# Fitting a nanobody around a tryptophan on ribosome-binding factor A

A tryptophan sits in a loop of ribosome-binding factor A from a Cloacimonadota bacterium, between a short strand and a helical turn. Nearby runs a helix rich in lysine and arginine. This was the site for a nanobody that a script altered step by step, always starting from the running best. Nothing here was measured: every structure and every effect on binding is a prediction.

Target sequence: MSSIRIMRLQKELGRLFNAVINNKIRDPRLQWISFSAIKLSSDMQYAKVYFTFMNEKETPESLTKLLTRSSGVFKKEIATAKMMRIIPELTFIYDSVEEEAGKLDKIFAKIEKEKKDY

Starting nanobody: QVQLQESGGGLVQAGGSLRVSCAASGRTISNFNVAWFRQAPGKEREFLAAMYRSGGTEYGDSVRGRFTISRDYAKNSVDLQLDGLRPEDTAVYYCAALVDVDTEYLYTKELYWGQGTQVTVSS

A model of the two together, with the target as the first chain:
């Protein structure tokens, strides 16, 4: 069905985008980014590109700006691979799901530590 | 799936040298961005060095000129040569690799950590 085809396309875009980081971008600030999900609009004209990162010297805001400025490289690779008839506009979104889960773990650890005096 | 194992730690006198290794099993480590970190008790984890897939390297300011990161293709490892060691270099040394994960519905990268190797520098 079309939903299965969309999920496969989103996976393949994820593979392509991670390969772009690996092979086409020299900026060391971007070398620790991982694209965790790509969500296409129903008409495939827009893509939300979710990312995580581990470089402690950077912020979600700075990396979002840098990725946005690099949109052309990603769109060019989609076109070169002939993956889509229409090349979507890209919005890069910091994926805070793991950070939110980590915050909850830290809150629980802090509560237990306050009982023990860490 | 990949497993990372550090080795080469130990006790050394100040001014001495050690070579710590991060060996991978299951996957070829040169296909990943790899970094070395250290953590002493009660301190935040500190970045030491990185080896990128491209062969490019990066060093933390506190260790620039003293530590050297390299690959050993035969051992399937990323090594960190620790020279001019000081008592303040005492810590557990960890490696981490950004490893691609390919599932039925998602291709992404996840950070994998080794268990660490202790380096102790006596004065």
């Amino acid at each position: 069905m079309s939903s299965i085809r969309i999920m496969r396309l989103q996976k393949e875009l994820g593979r392509l985008f991670n390969a772009v980081i690996n092979n086409k971008i020299r900026d060391p600030r971007l070398q620790w980014i991982s694209f965790s999900a790509i969500k296409l609009s129903s008409d495939m004209q827009y893509a939300k590109v979710y990312f995580t990162f581990m470089n402690e010297k950077e912020t979600p805001e700075s990396l979002t700006k840098l990725l946005t400025r690099s949109s052309g490289v990603f769109k060019k690779e989609i076109a070169t691979a002939k993956m889509m008839r229409i090349i979507p506009e890209l919005t890069f979104i910091y994926d805070s799901v793991e950070e939110e889960a980590g915050k909850l773990d830290k809150i629980f650890a802090k509560i237990e530590k306050e009982k023990k005096d860490y | 799936q990949v497993q990372l194992q550090e080795s080469g730690g130990g006790l050394v006198q100040a001014g001495g040298s050690l070579r710590v290794s991060c060996a991978a099993s299951g996957r070829t480590i040169s296909n990943f961005n790899v970094a070395w970190f250290r953590q002493a008790p009660g301190k935040e984890r500190e970045f030491l060095a990185a080896m990128y897939r491209s062969g490019g390297t990066e060093y933390g300011d506190s260790v620039r000129g003293r530590f050297t990161i390299s690959r050993d293709y035969a051992k399937n490892s990323v090594d960190l040569q620790l020279d001019g060691l000081r008592p303040e270099d005492t810590a557990v040394y960890y490696c981490a690799a950004l490893v691609d994960v390919d599932t039925e519905y998602l291709y992404t990268k996840e950070l994998y950590w080794g268990q660490g190797t202790q380096v102790t520098v006596s004065s």

Residues are numbered sequentially along each chain, without an antibody numbering scheme. At the start, the nanobody's CDR1 and CDR2 loops gathered around the target's Gln31 and Trp32, while CDR3 reached across the strand at Ser34 to the basic helix. All changes were in the nanobody.

## 1. Glu58→Pro/Asp102→Asn

Glu58 in CDR2 only grazed the target's Pro28 and Lys57, while Asp102 in CDR3 formed salt bridges with its Lys11 and Arg15. Predicted affinity fell sharply, and no reliable pose emerged. Asparagine lacks the charge for those bridges and proline constrains the backbone, so either could have been responsible.

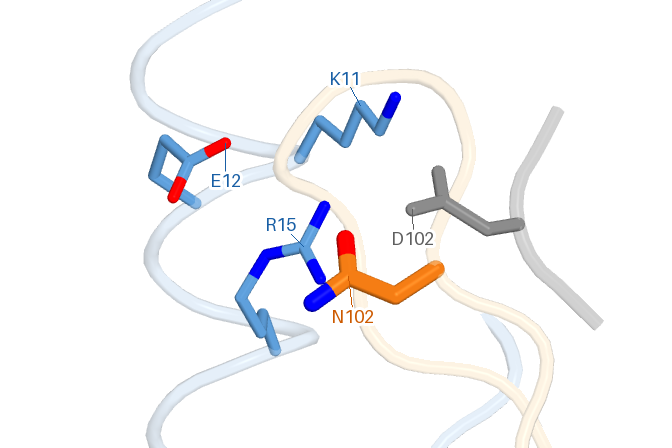
Asp102→Asn overlaid on the earlier pose near Lys11, Glu12 and Arg15, with the old side chain gray, the new one orange and target residues blue. Each close-up shows one of several predicted models, with close polar atoms joined by dashes; the text follows the consensus of the predictions, so the two can differ.

## 2. Tyr52→Ser/Tyr105→Leu

Tyr52 in CDR2 lay against the target's Gln31 and Trp32, and Tyr105 in CDR3 against its Met7. Replacing both was predicted to weaken binding greatly, leaving the nanobody's placement uncertain. Losing broad aromatic surfaces at separate parts of the site probably hurt, though their shares could not be separated.

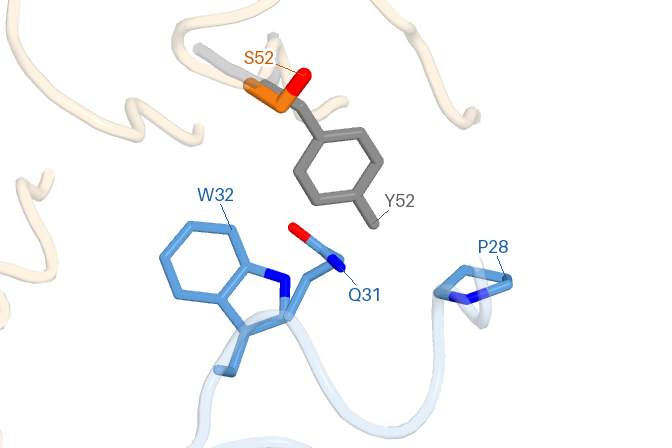
Tyr52→Ser overlaid on the earlier pose beside the target's Pro28, Gln31 and Trp32.

## 3. Leu111→Phe

Leu111, late in CDR3, touched the target's Met54. Predicted affinity stayed about level, so the starting design remained the running best. Phenylalanine kept Met54 and also reached the target's Trp32 and Phe53, while the nanobody's Ala50, Thr108 and Trp113 gained contacts. Why the extra packing brought no benefit was unclear.

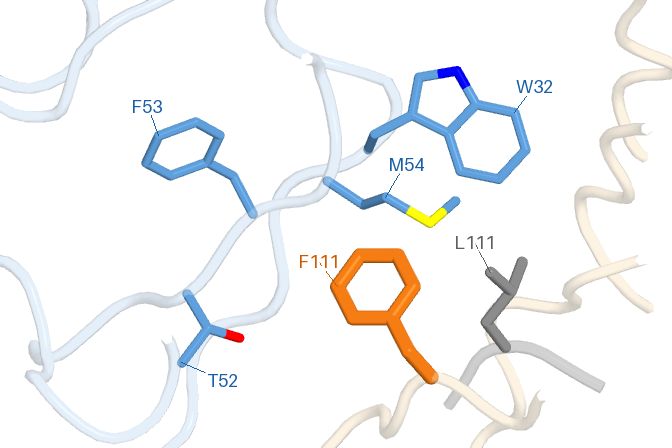
Leu111→Phe with the target's Trp32, Thr52, Phe53 and Met54.

## 4. Tyr107→Leu

Tyr107 in CDR3 rested on the target helix, across Lys11, Arg15 and Asn18. With leucine, predicted affinity dropped steeply and the complex had no dependable arrangement. A flat ring can cover the long stems of lysine and arginine and interact with their charges, which a shorter, branched side chain probably could not match.

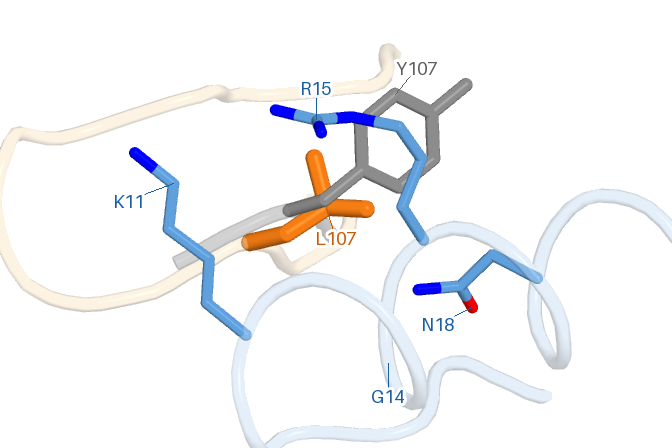
Tyr107→Leu with the target's Lys11, Gly14, Arg15 and Asn18.

## 5. Asp102→Phe

This time the nanobody's Asp102, partner to the target's Lys11 and Arg15, was changed alone. The swap was predicted to weaken binding severely, and no convincing pose was found. A bulky, neutral ring cannot form salt bridges. Together with design 1, this suggested that the helix favored a negative charge here.

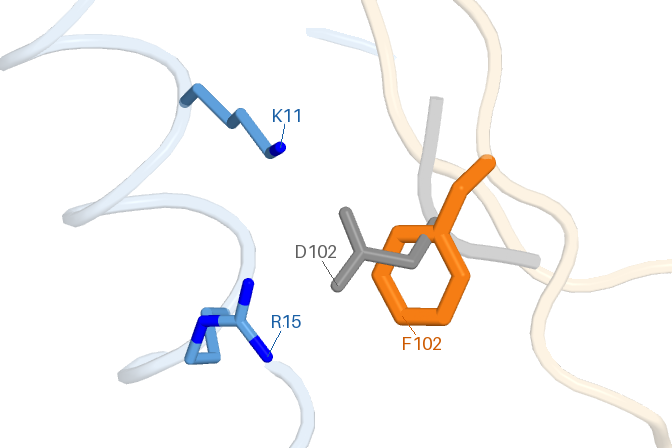
Asp102→Phe overlaid on the earlier pose next to the target's Lys11 and Arg15.

## 6. Lys109→Ser

Lys109 in CDR3 leaned on the target's Asn18, hydrogen-bonded to Asn22 and used its backbone to bond with Ser34. Serine brought a large fall in predicted affinity, with no trustworthy pose. It could in principle keep the backbone bond, so the likelier loss was lysine's long reach toward the helix.

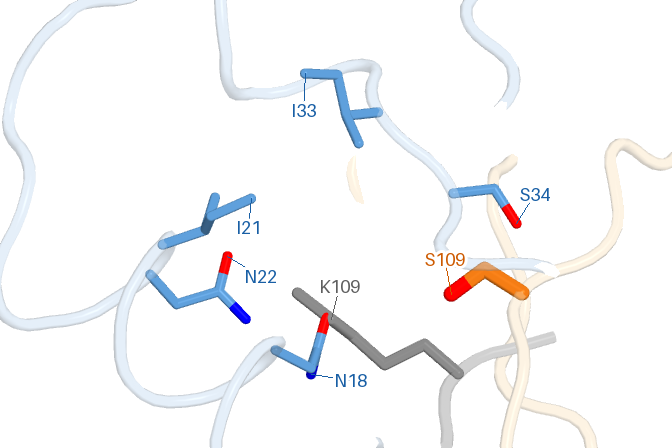
Lys109→Ser among the target's Asn18, Ile21, Asn22, Ile33 and Ser34.

## 7. Tyr52→Phe/Leu111→Trp

The nanobody's Tyr52 met the target's Gln31 and Trp32, and Leu111 met Met54. The pair of changes was predicted to weaken binding, and the pose became uncertain. Phenylalanine kept the ring at 52 but lacked its hydroxyl, while tryptophan may have crowded position 111. Neither explanation was tested alone.

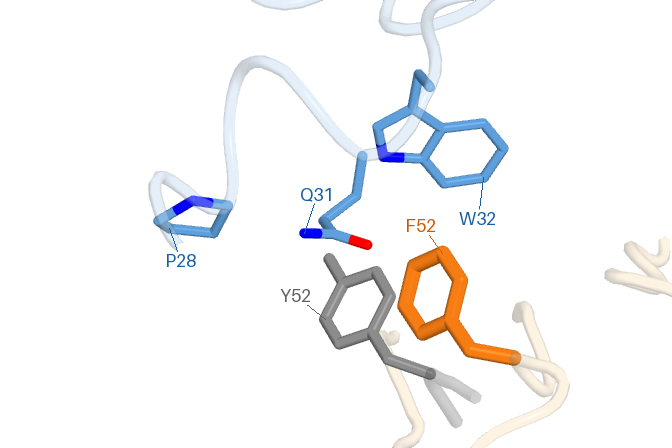
Tyr52→Phe beside the target's Pro28, Gln31 and Trp32.

## 8. Tyr105→His/Leu111→Thr

Each of these CDR3 residues touched a target methionine, Tyr105 at Met7 and Leu111 at Met54. Predicted affinity fell a long way, and the nanobody could not be placed with confidence. Both replacements were smaller and more polar, plausibly a poor match for methionine's greasy side chain.

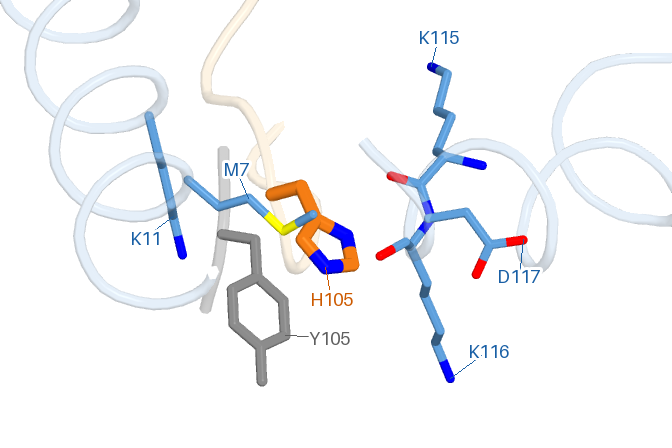
Tyr105→His with the target's Met7, Lys11, Lys115, Lys116 and Asp117.

## 9. Ala35→Trp

Ala35, at the end of CDR1, offered only a methyl group to the target's Trp32. Tryptophan was predicted to strengthen binding, and this design became the running best.

The new ring touched both Trp32 and Met54 of the target. The nanobody's framework residues Phe37 and Phe47 also came into contact with Trp32, while Asn33 and Leu98 lost their packing against it and Tyr52 traded packing for a hydrogen bond. The gain probably came from giving the target's tryptophan a fuller aromatic enclosure.

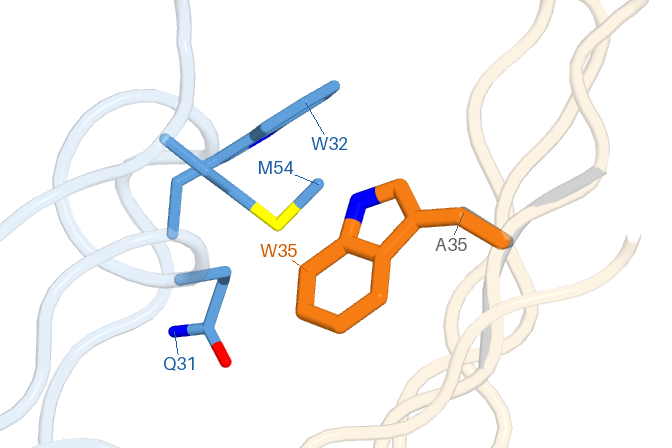
Ala35→Trp near the target's Gln31, Trp32 and Met54, with the old nanobody overlaid on the new pose.

## 10. Leu98→Glu

In the running best, which now carried Trp35, Leu98 at the base of CDR3 only brushed the target's Gln31, Trp32 and Ile33. Glutamate was predicted to weaken binding drastically, and no credible pose remained. Such light contacts did not explain the loss. A charge beside the aromatic cluster may have been costly to bury, or leucine may have supported the loop.

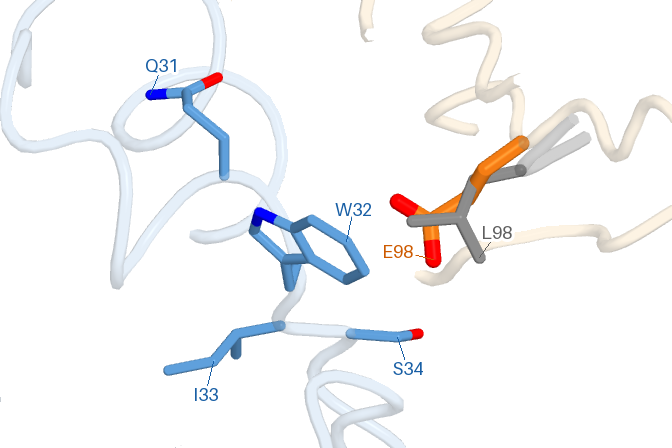
Leu98→Glu overlaid on the earlier pose near the target's Gln31, Trp32, Ile33 and Ser34.

## 11. Tyr107→His

The nanobody's Tyr107 now covered the target's Lys11, Gly14, Arg15 and Asn18. Predicted affinity fell. Histidine retained only Gly14 and Arg15, the nanobody's Asp102 still touched Lys11 but lost that salt bridge, and Trp113 left the target's Met54. Like leucine, the smaller ring seemed unable to span this stretch of helix.

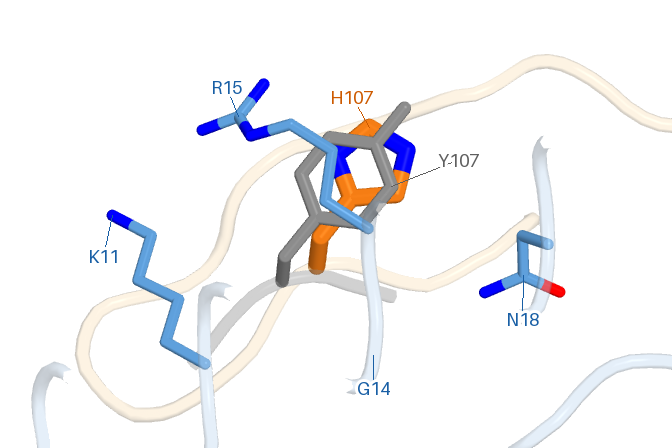
Tyr107→His against the target's Lys11, Gly14, Arg15 and Asn18.

## 12. Leu111→Phe/Tyr112→Ser

In CDR3, Leu111 rested against the target's Met54, while Tyr112 had no lasting contact with the target. Predicted affinity rose, and both changes joined Trp35 in the running best.

Phe111 kept the Met54 contact, and Ser112 stayed clear of the target. Elsewhere, the nanobody's Asp61 gained a salt bridge to the target's Lys57, and Trp35 lost touch with Met54. Phe111 alone had made little difference in design 3, but that was before Trp35 arrived, so neither change could be given the credit.

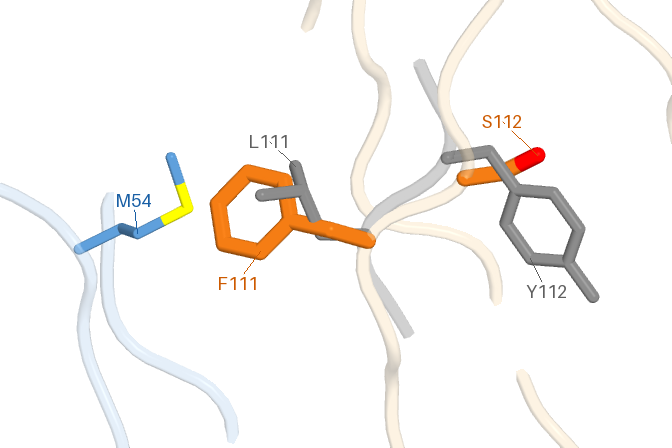
Leu111→Phe/Tyr112→Ser with the target's Met54.

## 13. Tyr52→Gln

By now the nanobody's Tyr52 lay against the target's Gln31 and hydrogen-bonded to Trp32. Glutamine caused a steep fall in predicted affinity and left the binding mode unresolved. Since glutamine can also form hydrogen bonds, polarity alone was apparently not enough. Tyrosine's rigid ring probably supplied packing while holding its hydroxyl in place.

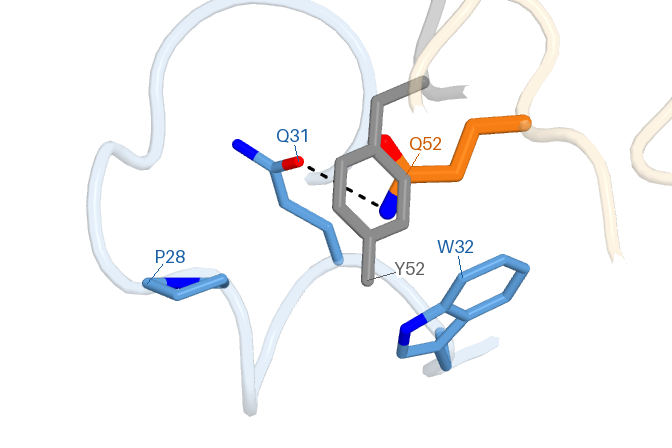
Tyr52→Gln beside the target's Pro28, Gln31 and Trp32.

## 14. Asn33→Gly/Tyr52→Thr

Asn33 in CDR1 hydrogen-bonded to the backbone of the target's Gln31, and Tyr52 engaged both Gln31 and Trp32. Together, the changes were predicted to weaken binding substantially, with no reliable pose. Glycine has no side chain to make the bond and threonine lacks tyrosine's reach, so the hold around Gln31 may have loosened on both sides.

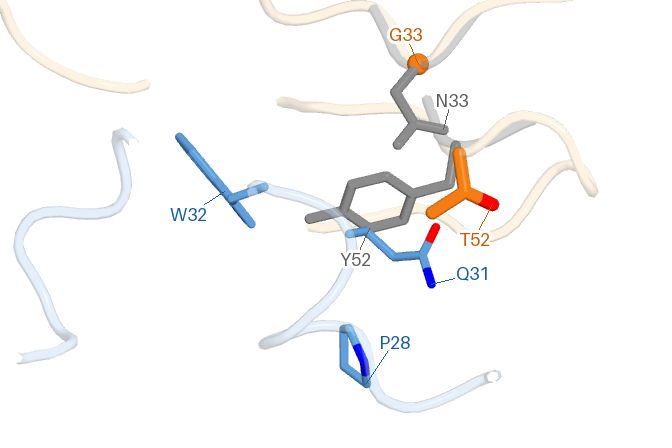
Asn33→Gly/Tyr52→Thr overlaid on the earlier pose near the target's Pro28, Gln31 and Trp32.

## 15. Arg53→Val

Arg53 in CDR2 touched the target's Asn22 and hydrogen-bonded to Asn23. Valine was predicted to strengthen binding greatly, and it was carried into the running best.

Val53 kept the Asn22 contact without the bond to Asn23. The nanobody's Glu58 gained a hydrogen bond to the target's Trp32, while Lys109 lost its bond to Asn22. These trades did not obviously account for so large a gain. Perhaps a compact, neutral side chain sat more comfortably than a flexible, positive one near a basic target surface.

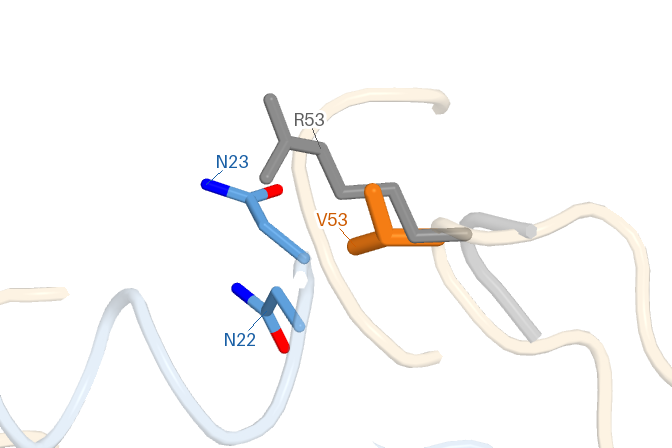
Arg53→Val next to the target's Asn22 and Asn23.

## 16. Lys109→Thr

The nanobody's Lys109 still lay along the target's Asn18 and made its backbone bond to Ser34. Predicted affinity fell sharply. Threonine kept the backbone bond and added a side-chain bond to Ser34, but it lost Asn18, and neighboring Thr108 lost its own bond to Ser34.

The nanobody's Glu44 also moved away from the like charge of the target's Glu56, evidently without compensating. As with serine, a short side chain probably could not replace lysine's reach to the helix.

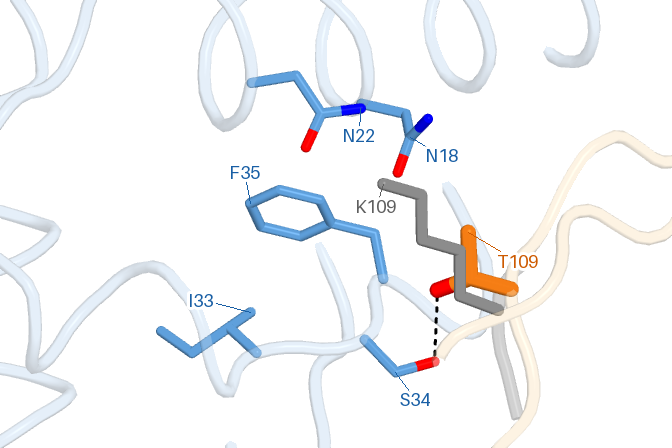
Lys109→Thr among the target's Asn18, Asn22, Ile33, Ser34 and Phe35.

## 17. Asp102→Gly/Tyr105→Pro

In CDR3, Asp102 paired with the target's Lys11 and Arg15, and Tyr105 touched Met7 and Arg8. These changes were predicted to weaken binding heavily, and the pose was no longer dependable. They removed a charge and a ring facing the same helix, and both glycine and proline could also have reshaped the loop.

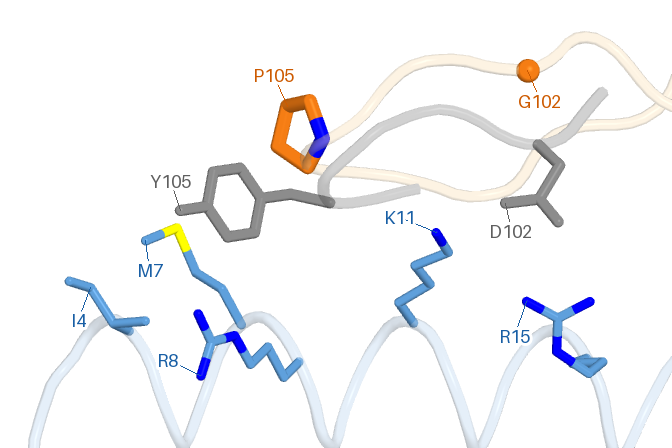
Asp102→Gly/Tyr105→Pro overlaid on the earlier pose along the target's Ile4, Met7, Arg8, Lys11 and Arg15.

## 18. Asn31→Asp/Tyr52→Leu

Asn31 in CDR1 made only glancing contact with the target's Asn22, while Tyr52 lay against Pro28 and Gln31 and bonded to Trp32. Predicted affinity dropped far below that of the running best, with no well-defined pose. Leucine offered neither ring nor hydroxyl, which fitted the earlier results at 52, but the new charge at 31 may also have contributed.

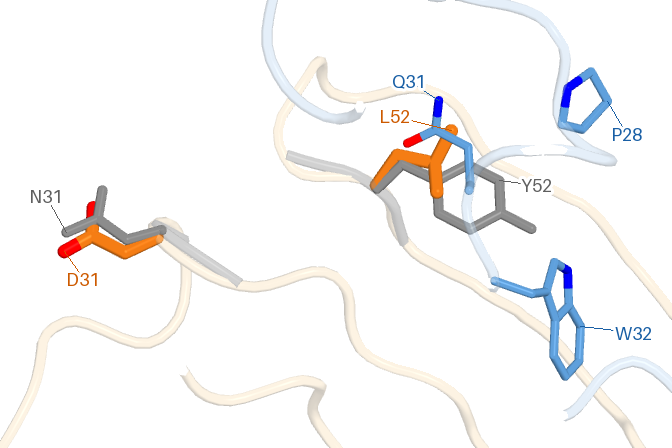
Asn31→Asp/Tyr52→Leu overlaid on the earlier pose near the target's Pro28, Gln31 and Trp32.

## The resulting nanobody

The best overall was design 15, carrying Ala35→Trp/Arg53→Val/Leu111→Phe/Tyr112→Ser. It was predicted to bind far more strongly than the starting nanobody, and its interface was modelled with confidence.

Final sequence: QVQLQESGGGLVQAGGSLRVSCAASGRTISNFNVWWFRQAPGKEREFLAAMYVSGGTEYGDSVRGRFTISRDYAKNSVDLQLDGLRPEDTAVYYCAALVDVDTEYLYTKEFSWGQGTQVTVSS

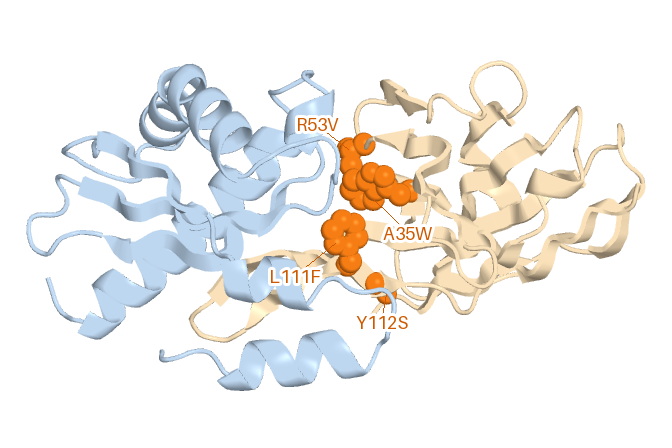
The whole final complex, with the target pale blue, the nanobody pale orange and side chains that differ from the start as orange spheres.

## What this target wants from a binder

The predictions favor an aromatic enclosure for the target's Trp32, built from the nanobody's Trp35, Phe37 and Phe47, with hydrogen bonds from Tyr52 and Glu58. Asn33 bonds to the neighboring Gln31, and Phe37, Phe111 and Trp113 cover the target's Met54. Every design that replaced Tyr52 lowered predicted affinity, although only glutamine was tried alone.

Along the target's basic helix, the predictions favor an acidic side chain at nanobody position 102 for Lys11 and Arg15, a full tyrosine ring at 107, and a long side chain such as lysine at 109 to reach Asn18. Tyr105 also looks worth keeping, though it was never changed by itself. Thr108 and the backbone of Lys109 tie CDR3 to the target strand at Ser34 and Phe35. At 53, facing the target's Asn22, compact valine is strongly favored over arginine.

The predictions argue against removing the charge at 102, shortening the side chains at 52, 107 or 109, or putting an acid in place of Leu98. They also caution against judging a change by its contacts alone: Thr109 added a hydrogen bond and predicted affinity fell, while Val53 gave one up and it rose.